Editing a minibinder against an oomycete thioredoxin-like protein

The target is a thioredoxin-like fold domain-containing protein from Oomycota.

Target sequence: MKWTSAIAGLTAATVHAQVPVPGKPPGFTYGKGLATAGVQLETYIDLLCPASKAAFSGLKKLSEHYEPDEFHLKFVLFPLPYHQHAFTAAESTFTITSALGEDSFPLWLETLYANQETYWNKQTKDLSAVQVTDQFYKLAKKTFPKLTKEDWEKGMTGFGGTDADSHARESWKYTCTRGVSGTPMYTLNGVPFDADSEWSFSDWKKVIDPLVKANESDDDDDDDDDDDDDDNGDNVTAVKHK

Starting binder sequence: MPRRLTPAQIERVFARKRAEGNSDDAIRILIYYYTGGKPPDDPRFDPDDPPRFKSKKARRRFMKRNSPILDEILA

Modelled complex:
């Protein structure tokens, strides 16, 4: 069957593989929420996106409001192709966190958002990729004085071939598999969730509070209104604490 | 279950919990309450900003859920 042979030949010629499975889920935790918290908000952001920046204030307040076992906020980097230097910003994030640890992410995010306009298309239209990368370096070095030039150059070559480039690509591909087409976008407990970039902390609370309440387990069925003095009642060596 | 952790034990908790996707903020909270609310003498702990819970009930829930996990990491 010539038709069947042609289809089989085309199928054999397509050596397309699975989107690479990363060693751990991409993304950076923001705040005190545990990875095991009952409510998980995954936020897909472009570091140079004004709408992603606008959404940040409400999300930050959200992460500060809940207990560590109630709510977990994760940012996943999704550089948009029409922000000329968004991928470089993502690479800088993986370069910095690889050198200094993931605890460096919150300050770097805030610093990039505070300086976001420096890296916009209009402001950089006459700069080379090397010049823009150098501007990112100067900001990163100012933010993190312990960052060495050697550590920066390991990730920021201007032409890829680095672990930072690979991680930025993994983050982008992961985000694509989740049906994300712009930023900010969200999944809430693994379900795509629509929220406006102008949502306030109060708007978010209306959604998150019922989920947190629904996750109060059998442990919360043991409501003891009079349990204020447990620390005092059971042992001679006990010391006042908490 | 107040615990005193050695520097090596603190590093093991950080390494394991980072690999599981936890922030250092979350890990500091775990360690703080696992040690009985006395922060270790370690630069990663800020004595001027101790973690707080909204209630004793929230703290007890957190400890009940998480102390066994740290016990396993440190075994």
């Amino acid at each position: 069957m010539k038709w069947t042979s042609a289809i089989a030949g085309l199928t054999a010629a397509t050596v397309h593989a699975q989107v690479p499975v990363p060693g751990k889920p991409p993304g950076f935790t923001y705040g005190k929420g545990l990875a095991t918290a009952g409510v998980q908000l995954e936020t897909y952001i472009d570091l140079l996106c004004p709408a992603s920046k606008a959404a940040f204030s409400g999300l930050k307040k959200l992460s500060e409001h809940y207990e560590p076992d109630e709510f977990h906020l994760k940012f996943v980097l999704f550089p948009l192709p029409y922000h000329q230097h968004a991928f470089t910003a993502a690479e800088s994030t993986f370069t910095i966190t690889s050198a200094l640890g993931e605890d460096s992410f919150p300050l770097w995010l805030e610093t990039l958002y505070a300086n976001q306009e420096t890296y916009w298309n209009k402001q950089t239209k006459d700069l080379s990729a090397v010049q823009v990368t150098d501007q990112f370096y100067k900001l990163a070095k100012k933010t993190f004085p312990k960052l060495t030039k050697e550590d920066w150059e390991k990730g920021m070559t201007g032409f890829g071939g680095t672990d930072a480039d690979s991680h930025a690509r993994e983050s982008w591909k992961y985000t694509c598999t989740r049906g994300v087409s712009g930023t900010p976008m969200y999944t809430l407990n693994g379900v795509p969730f629509d929220a406006d970039s102008e949502w306030s902390f109060s708007d978010w609370k209306k959604v998150i509070d019922p989920l947190v309440k629904a996750n109060e387990s059998d442990d919360d069925d043991d409501d003891d209104d009079d349990d204020d003095d447990d620390d005092n009642g059971d042992n001679v060596t006990a010391v006042k604490h908490k | 279950m107040p615990r005193r952790l050695t520097p090596a034990q603190i590093e093991r908790v950080f390494a394991r919990k980072r690999a599981e996707g936890n922030s250092d903020d979350a890990i500091r909270i775990l360690i703080y309450y696992y040690t009985g609310g006395k922060p270790p003498d370690d630069p990663r702990f800020d004595p001027d900003d101790p973690p707080r819970f909204k209630s004793k009930k929230a703290r007890r829930r957190f400890m009940k859920r998480n102390s066994p996990i740290l016990d396993e990491i440190l075994a």

Every structure and outcome here is a computed prediction, with no experimental measurement behind it.

Variant 1. The starting binder is the first reference, and its loop residue Pro50 has no lasting contact with the target. If Pro50→Met were the only difference, would predicted binding remain the same? Prediction: No, it would increase, and this variant becomes the reference. Met50 has no lasting contact either, but the binder shifts position and its Arg61 now rests against target Glu70. Removing the rigid proline may help indirectly by letting the loop settle differently.

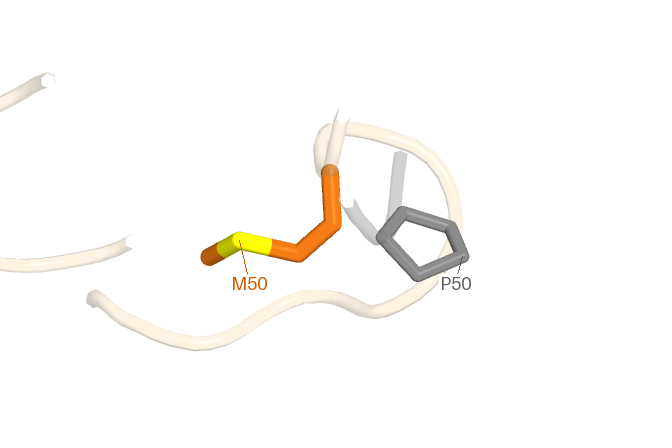
Pro50→Met, with the old side chain gray and the new one orange; target residues, blue in other close-ups, are too distant to appear. Only one of the repeated predictions is pictured each time, with dashes for its possible hydrogen bonds; the text counts only contacts that most of the models share.

Variant 2. Binder loop residue Arg52 lies against the target's tail, forming a salt bridge with Asp234 and a hydrogen bond with Asn235. Would Arg52→Tyr help or hurt the modelled interaction? Prediction: Hurt, badly. Tyr52 trades those contacts for a backbone hydrogen bond with target Lys32, and binder Lys54 loses a hydrogen bond to target His65. A neutral ring probably cannot replace arginine beside the acidic tail.

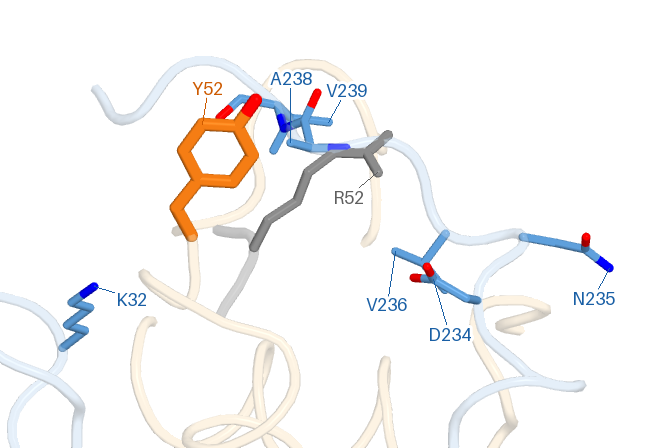
Arg52→Tyr, with target residues including Lys32, Asp234 and Asn235.

Variant 3. The reference keeps Arg52 and its contacts with target Asp234 and Asn235. Is the binder expected to bind better with Arg52→Phe? Prediction: No, far worse. The binder can no longer be placed reliably on the target. Phenylalanine's side chain offers neither charge nor a hydrogen-bonding group, which may leave the tail without a partner here.

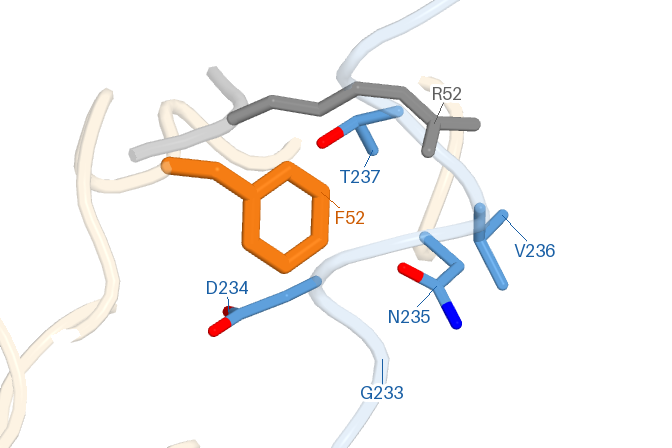
Arg52→Phe beside the target stretch from Gly233 to Thr237.

Variant 4. Met63, in the binder's third helix, does not consistently touch the target. If Met63→Tyr were the only difference from the reference, would computed binding remain the same? Prediction: No, it would decrease sharply. Tyr63 also lacks a regular partner, although binder Lys64 gains a salt bridge with target Asp222. The contacts do not explain the loss.

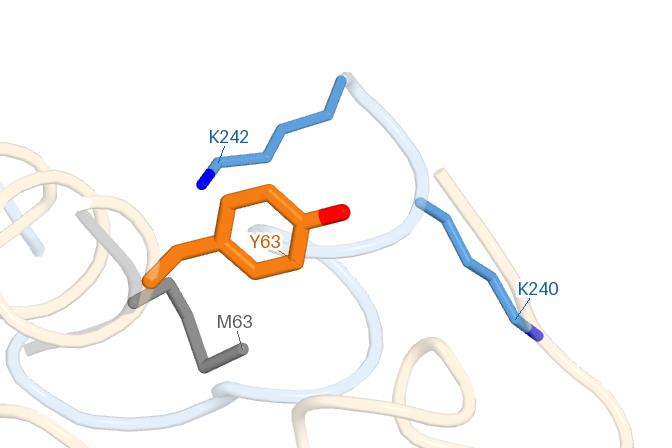
Met63→Tyr, shown with target Lys240 and Lys242.

Variant 5. In the binder's loop, the positive Arg52 still pairs with target Asp234 and Asn235. Would Arg52→Asp help or hurt the predicted interaction? Prediction: Hurt. Asp52 only grazes target Glu67, Thr237, Ala238 and Val239, and binder Arg61 no longer rests against target Glu70. Losing arginine's contacts plausibly underlies all the setbacks at this position, though charge alone cannot explain why aspartate costs less than the aromatic rings.

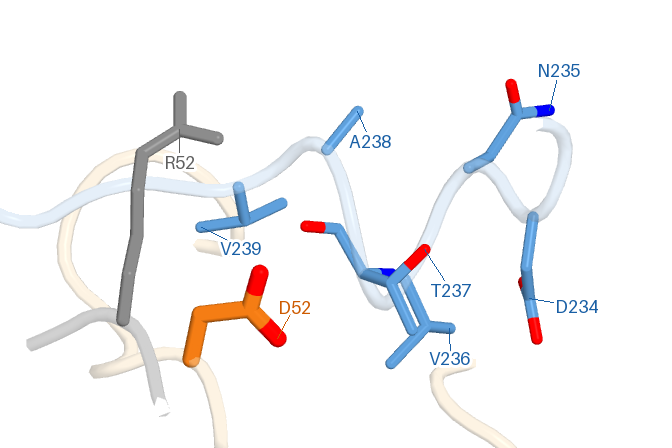
Arg52→Asp beside the target stretch from Asp234 to Val239.

Variant 6. Lys64, in the binder's third helix, leans on target Asp219. Is binding predicted to be better with Lys64→Arg? Prediction: No, about the same, so lysine stays. Arg64 just brushes Asp219, while binder Arg60, Arg61 and Arg65 gain salt bridges with target Asp228, Glu216 and Asp219, respectively. The edit preserves charge, and extra bridges to a probably flexible region may be worth little.

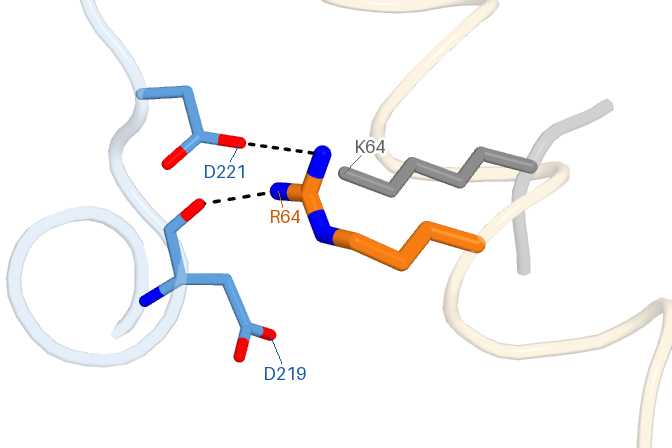
Lys64→Arg, shown with target Asp219 and Asp221.

Variant 7. Binder loop residue Asn22 hydrogen-bonds to the backbone of target Ala35. If Asn22→Phe were the only edit, would modelled binding remain the same? Prediction: No, it would fall steeply. No dependable arrangement of the complex emerges. The phenyl ring cannot supply that hydrogen bond, and it may also be too bulky for the site.

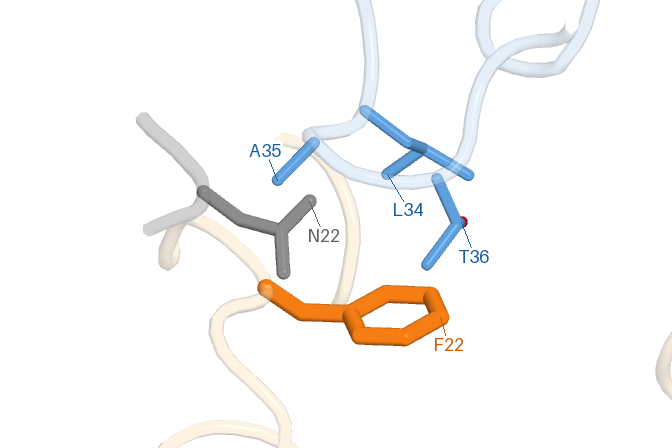
Asn22→Phe beside target Leu34, Ala35 and Thr36.

Variant 8. Asp25, in the binder's second helix, sits near the similarly negative target Asp103. Would Asp25→Leu help or hurt the computed interaction? Prediction: Help, and Leu25 joins Met50 in the reference. The leucine nestles against target Gly31 and Lys32, and binder Arg65 gains a salt bridge with target Asp219. The edit probably both relieves repulsion and supplies a nonpolar surface for the target loop to lie on.

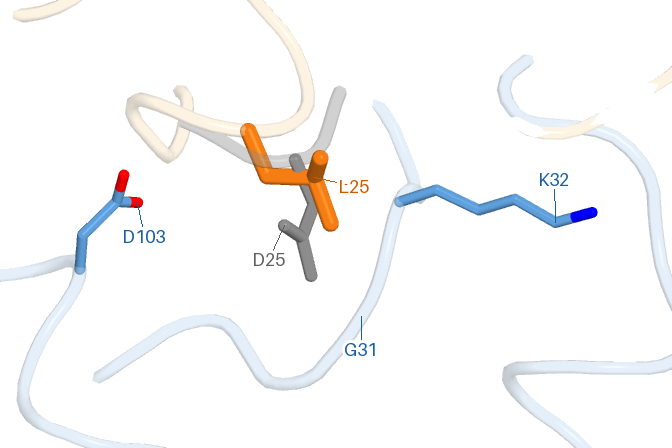
Asp25→Leu, shown with target Gly31, Lys32 and Asp103.

Variant 9. The binder's loop residue Asn22 and third-helix residue Lys56 hydrogen-bond to the target backbone at Ala35 and Asp229, respectively. Is the binder expected to bind better with Asn22→Leu and Lys56→Gly? Prediction: No, much worse. Its placement becomes uncertain. Neither replacement can form a side-chain hydrogen bond, and glycine may loosen the helix. Variant 7 suggests that losing Asn22 matters, but the two effects cannot be separated here.

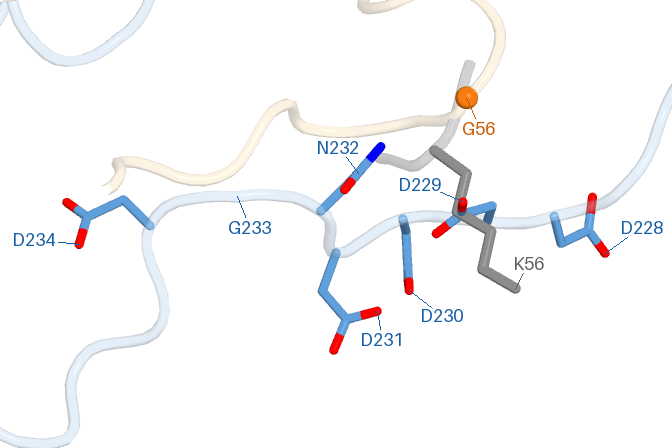
Lys56→Gly beside the target stretch from Asp228 to Asp234.

Variant 10. Arg28, in the binder's second helix, forms a salt bridge with target Asp103. If Arg28→Glu were the only difference from the reference, would predicted binding remain the same? Prediction: No, it would decrease greatly. The binder finds no convincing position on the target. Reversing the charge likely turns attraction to Asp103 into repulsion.

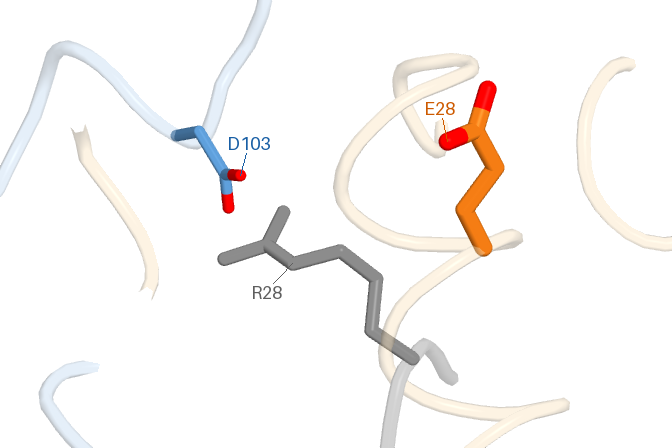
Arg28→Glu with target Asp103, the variant superimposed on the reference's pose.

Variant 11. Ala26, in the binder's second helix, lightly contacts target Lys32, Gly33 and Leu34. Would Ala26→Gly help or hurt the modelled interaction? Prediction: Neither, really, and alanine is retained. The binder repositions, with Gly26 still skimming target Lys32 and Leu34. Alanine's methyl group apparently contributes little.

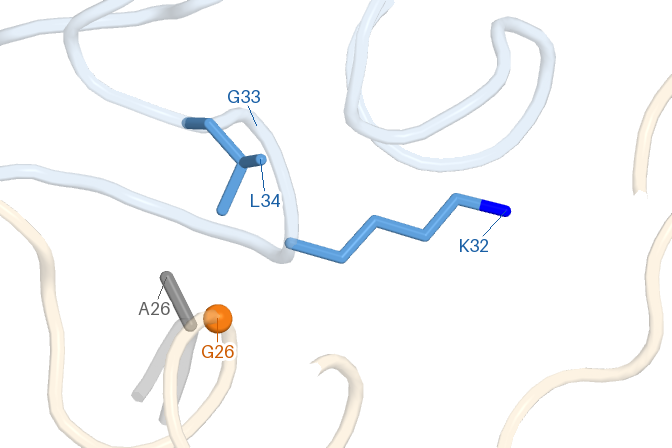
Ala26→Gly beside target Lys32, Gly33 and Leu34.

Variant 12. Binder loop residue Phe53 presses against target Glu67 and Pro68. Is binding predicted to be better with Phe53→Ser? Prediction: No, far worse. The complex has no well-defined arrangement. Aromatic rings fit well against proline, and a small polar serine probably leaves that surface uncovered.

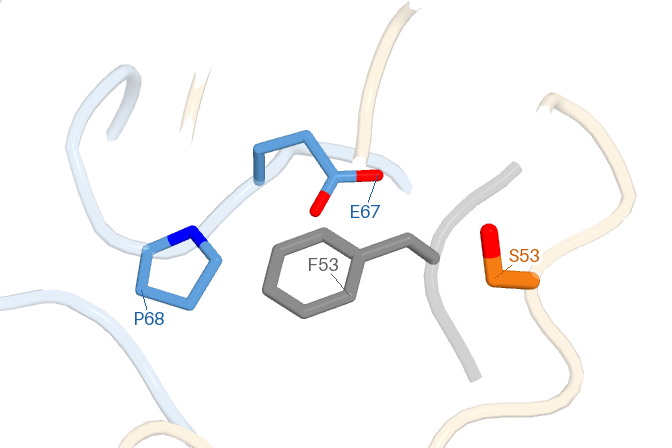
Phe53→Ser, shown with target Glu67 and Pro68.

Variant 13. Binder loop residues Pro39 and Ser55 have no persistent target contacts. If Pro39→Ser and Ser55→Thr were the only differences, would computed binding remain the same? Prediction: No, it would increase, and both edits enter the reference. The binder sits differently, yet neither new residue steadily engages the target. Altered loop shape or flexibility is a possible cause, but the contacts offer no explanation and neither edit can be credited alone.

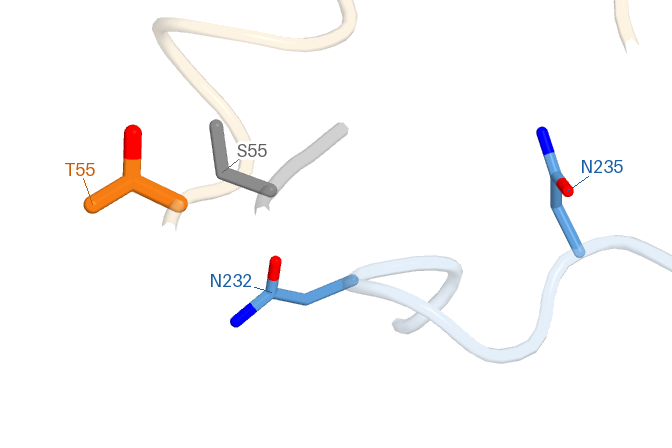
Ser55→Thr, shown with target Asn232 and Asn235.

Variant 14. Neither Arg4, in a binder loop, nor Ile69, in its third helix, maintains contact with the target. Would Arg4→Glu together with Ile69→Arg help or hurt the predicted interaction? Prediction: Neither, really, so the pair is not kept. The new residues also lack steady partners. Elsewhere, binder Arg61 gains a salt bridge with target Glu216 while binder Arg28 loses its bridge with target Asp103, changes that may offset each other.

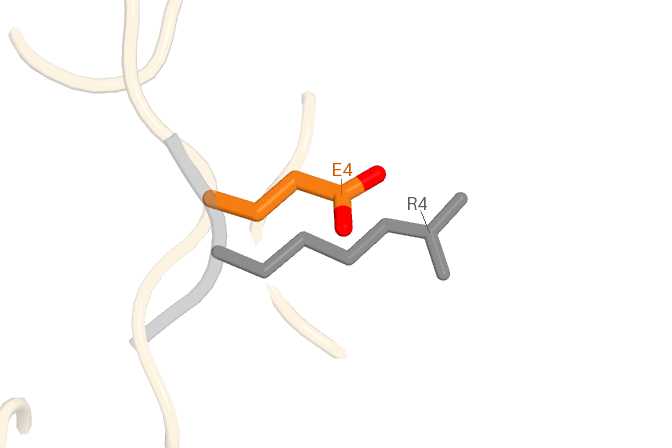
Arg4→Glu, with no target residue near enough to draw.

Variant 15. The reference still has Ile69, without a regular target partner. Is the binder expected to bind better with Ile69→Arg alone? Prediction: No, much worse. Its position on the target becomes unreliable. Isoleucine may support the binder's own fold. Comparison with variant 14 suggests that Arg4→Glu compensates for this edit, though the contacts do not show how.

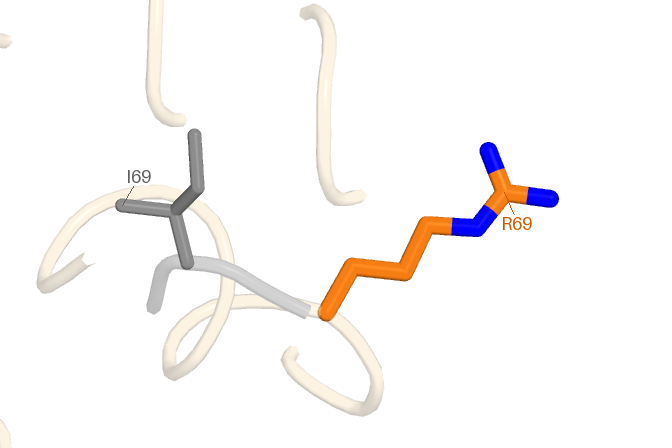
Ile69→Arg superimposed on the reference's pose, with no target residue near enough to draw.

Variant 16. Binder Ala26 grazes target Lys32, Gly33 and Leu34, while binder Phe53 lies on target Glu67 and Pro68. If Ala26→Val and Phe53→Tyr were the only differences, would modelled binding remain the same? Prediction: No, it would drop sharply. Val26 sits more closely against Lys32 and Leu34, and Tyr53 keeps the ring's partners, but the binder shifts and its Arg61 no longer rests on target Glu70. Added bulk at either site could be responsible for a poorer overall fit.

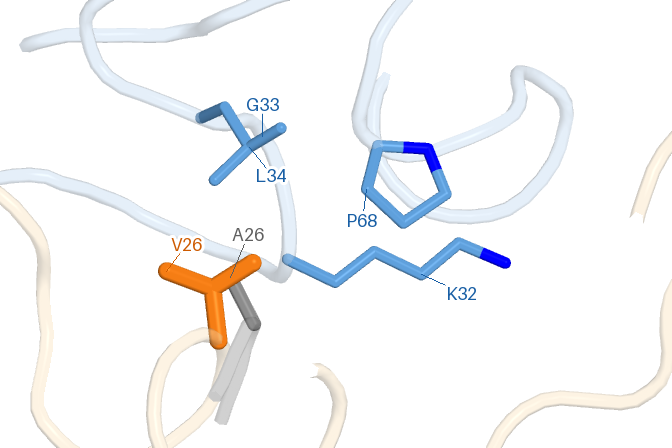
Ala26→Val, shown with target Lys32, Gly33, Leu34 and Pro68.

Variant 17. The binder's loop residue Pro2, like its helical Ile69, has no sustained target contact. Would Pro2→Ala with Ile69→Arg help or hurt the computed interaction? Prediction: Hurt, severely. No trustworthy placement emerges. The result resembles Ile69→Arg alone, suggesting that Pro2→Ala does not compensate for it.

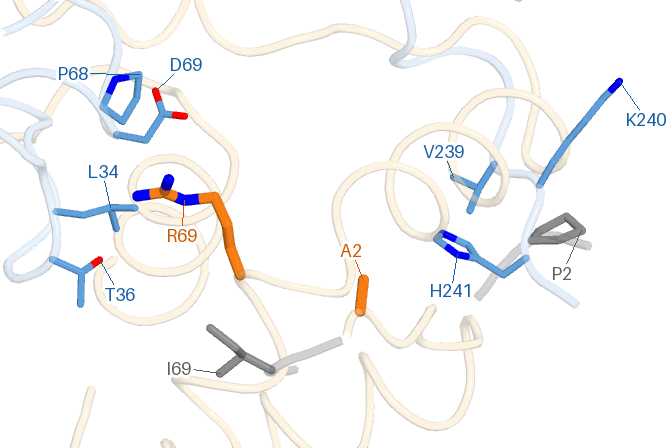
Ile69→Arg and Pro2→Ala superimposed on the reference's pose, with target residues including Leu34, Pro68, Asp69 and Lys240.

Variant 18. Arg60, in the binder's third helix, makes glancing contact with target Asp222, Asp225 and Asp227. Is binding predicted to be better with Arg60→Lys? Prediction: No, about the same, and the reference is unchanged. Lys60 settles against target Asp226 in a salt bridge. This run of aspartates seems to accommodate either positive side chain.

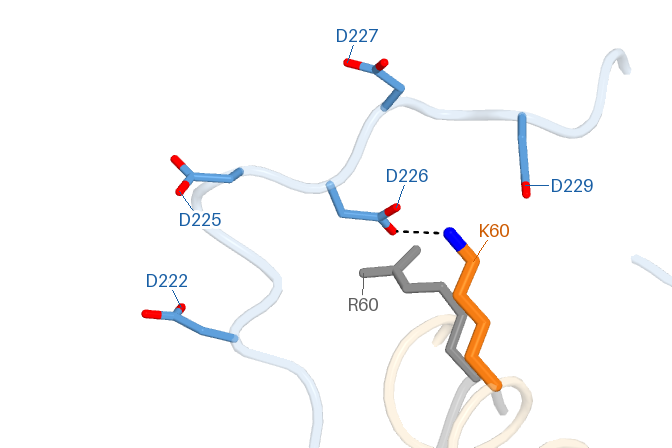
Arg60→Lys, with target residues including Asp222, Asp225, Asp226 and Asp227.

The best design overall is variant 13, which carries Pro39→Ser and Ser55→Thr along with the earlier Pro50→Met and Asp25→Leu. It is predicted to bind far better than the starting binder, and its interface is modelled with confidence.

Final binder sequence: MPRRLTPAQIERVFARKRAEGNSDLAIRILIYYYTGGKSPDDPRFDPDDMPRFKTKKARRRFMKRNSPILDEILA

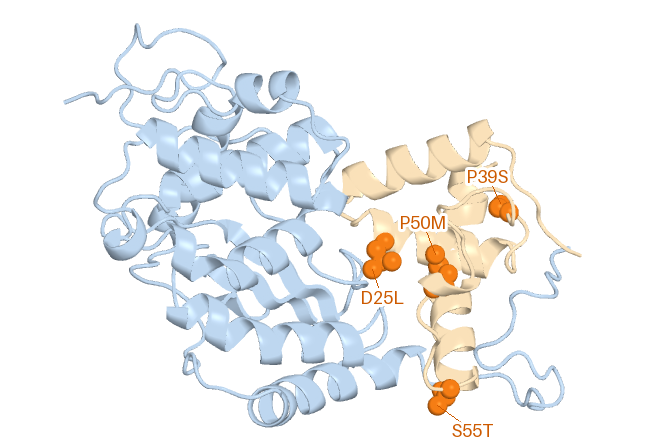
The whole final complex, with the target pale blue, the binder pale orange and the side chains that differ from the start as orange spheres.

What does this target want from a binder? Along the target loop from Thr29 to Ala35, the predictions favor small polar side chains that hydrogen-bond to the backbone, as binder Asn22 and Ser23 do, next to nonpolar ones such as Leu25, Ile29 and Leu30. Near target Asp103, they favor a positive binder Arg28 and the uncharged Leu25. Around target His65 to Glu70, the favored binder lays the aromatic Phe53 and Phe62 against target Pro68, hydrogen-bonds through Lys54, and meets the acidic side chains with Arg61 and Arg65. At the target's tail, binder Arg52 is preferred to every replacement tried, while binder position 60 accepts arginine or lysine. The binder's Met50, and its Ser39 and Thr55 as a pair, are favored despite having no lasting target contact.

The predictions argue against acids at binder positions 25, 28 and 52, aromatic rings at 22 and 52, serine at 53, and the combination of Val26 with Tyr53. They also favor keeping binder Met63 and Ile69, since even residues with no steady hold on the target can be costly to replace.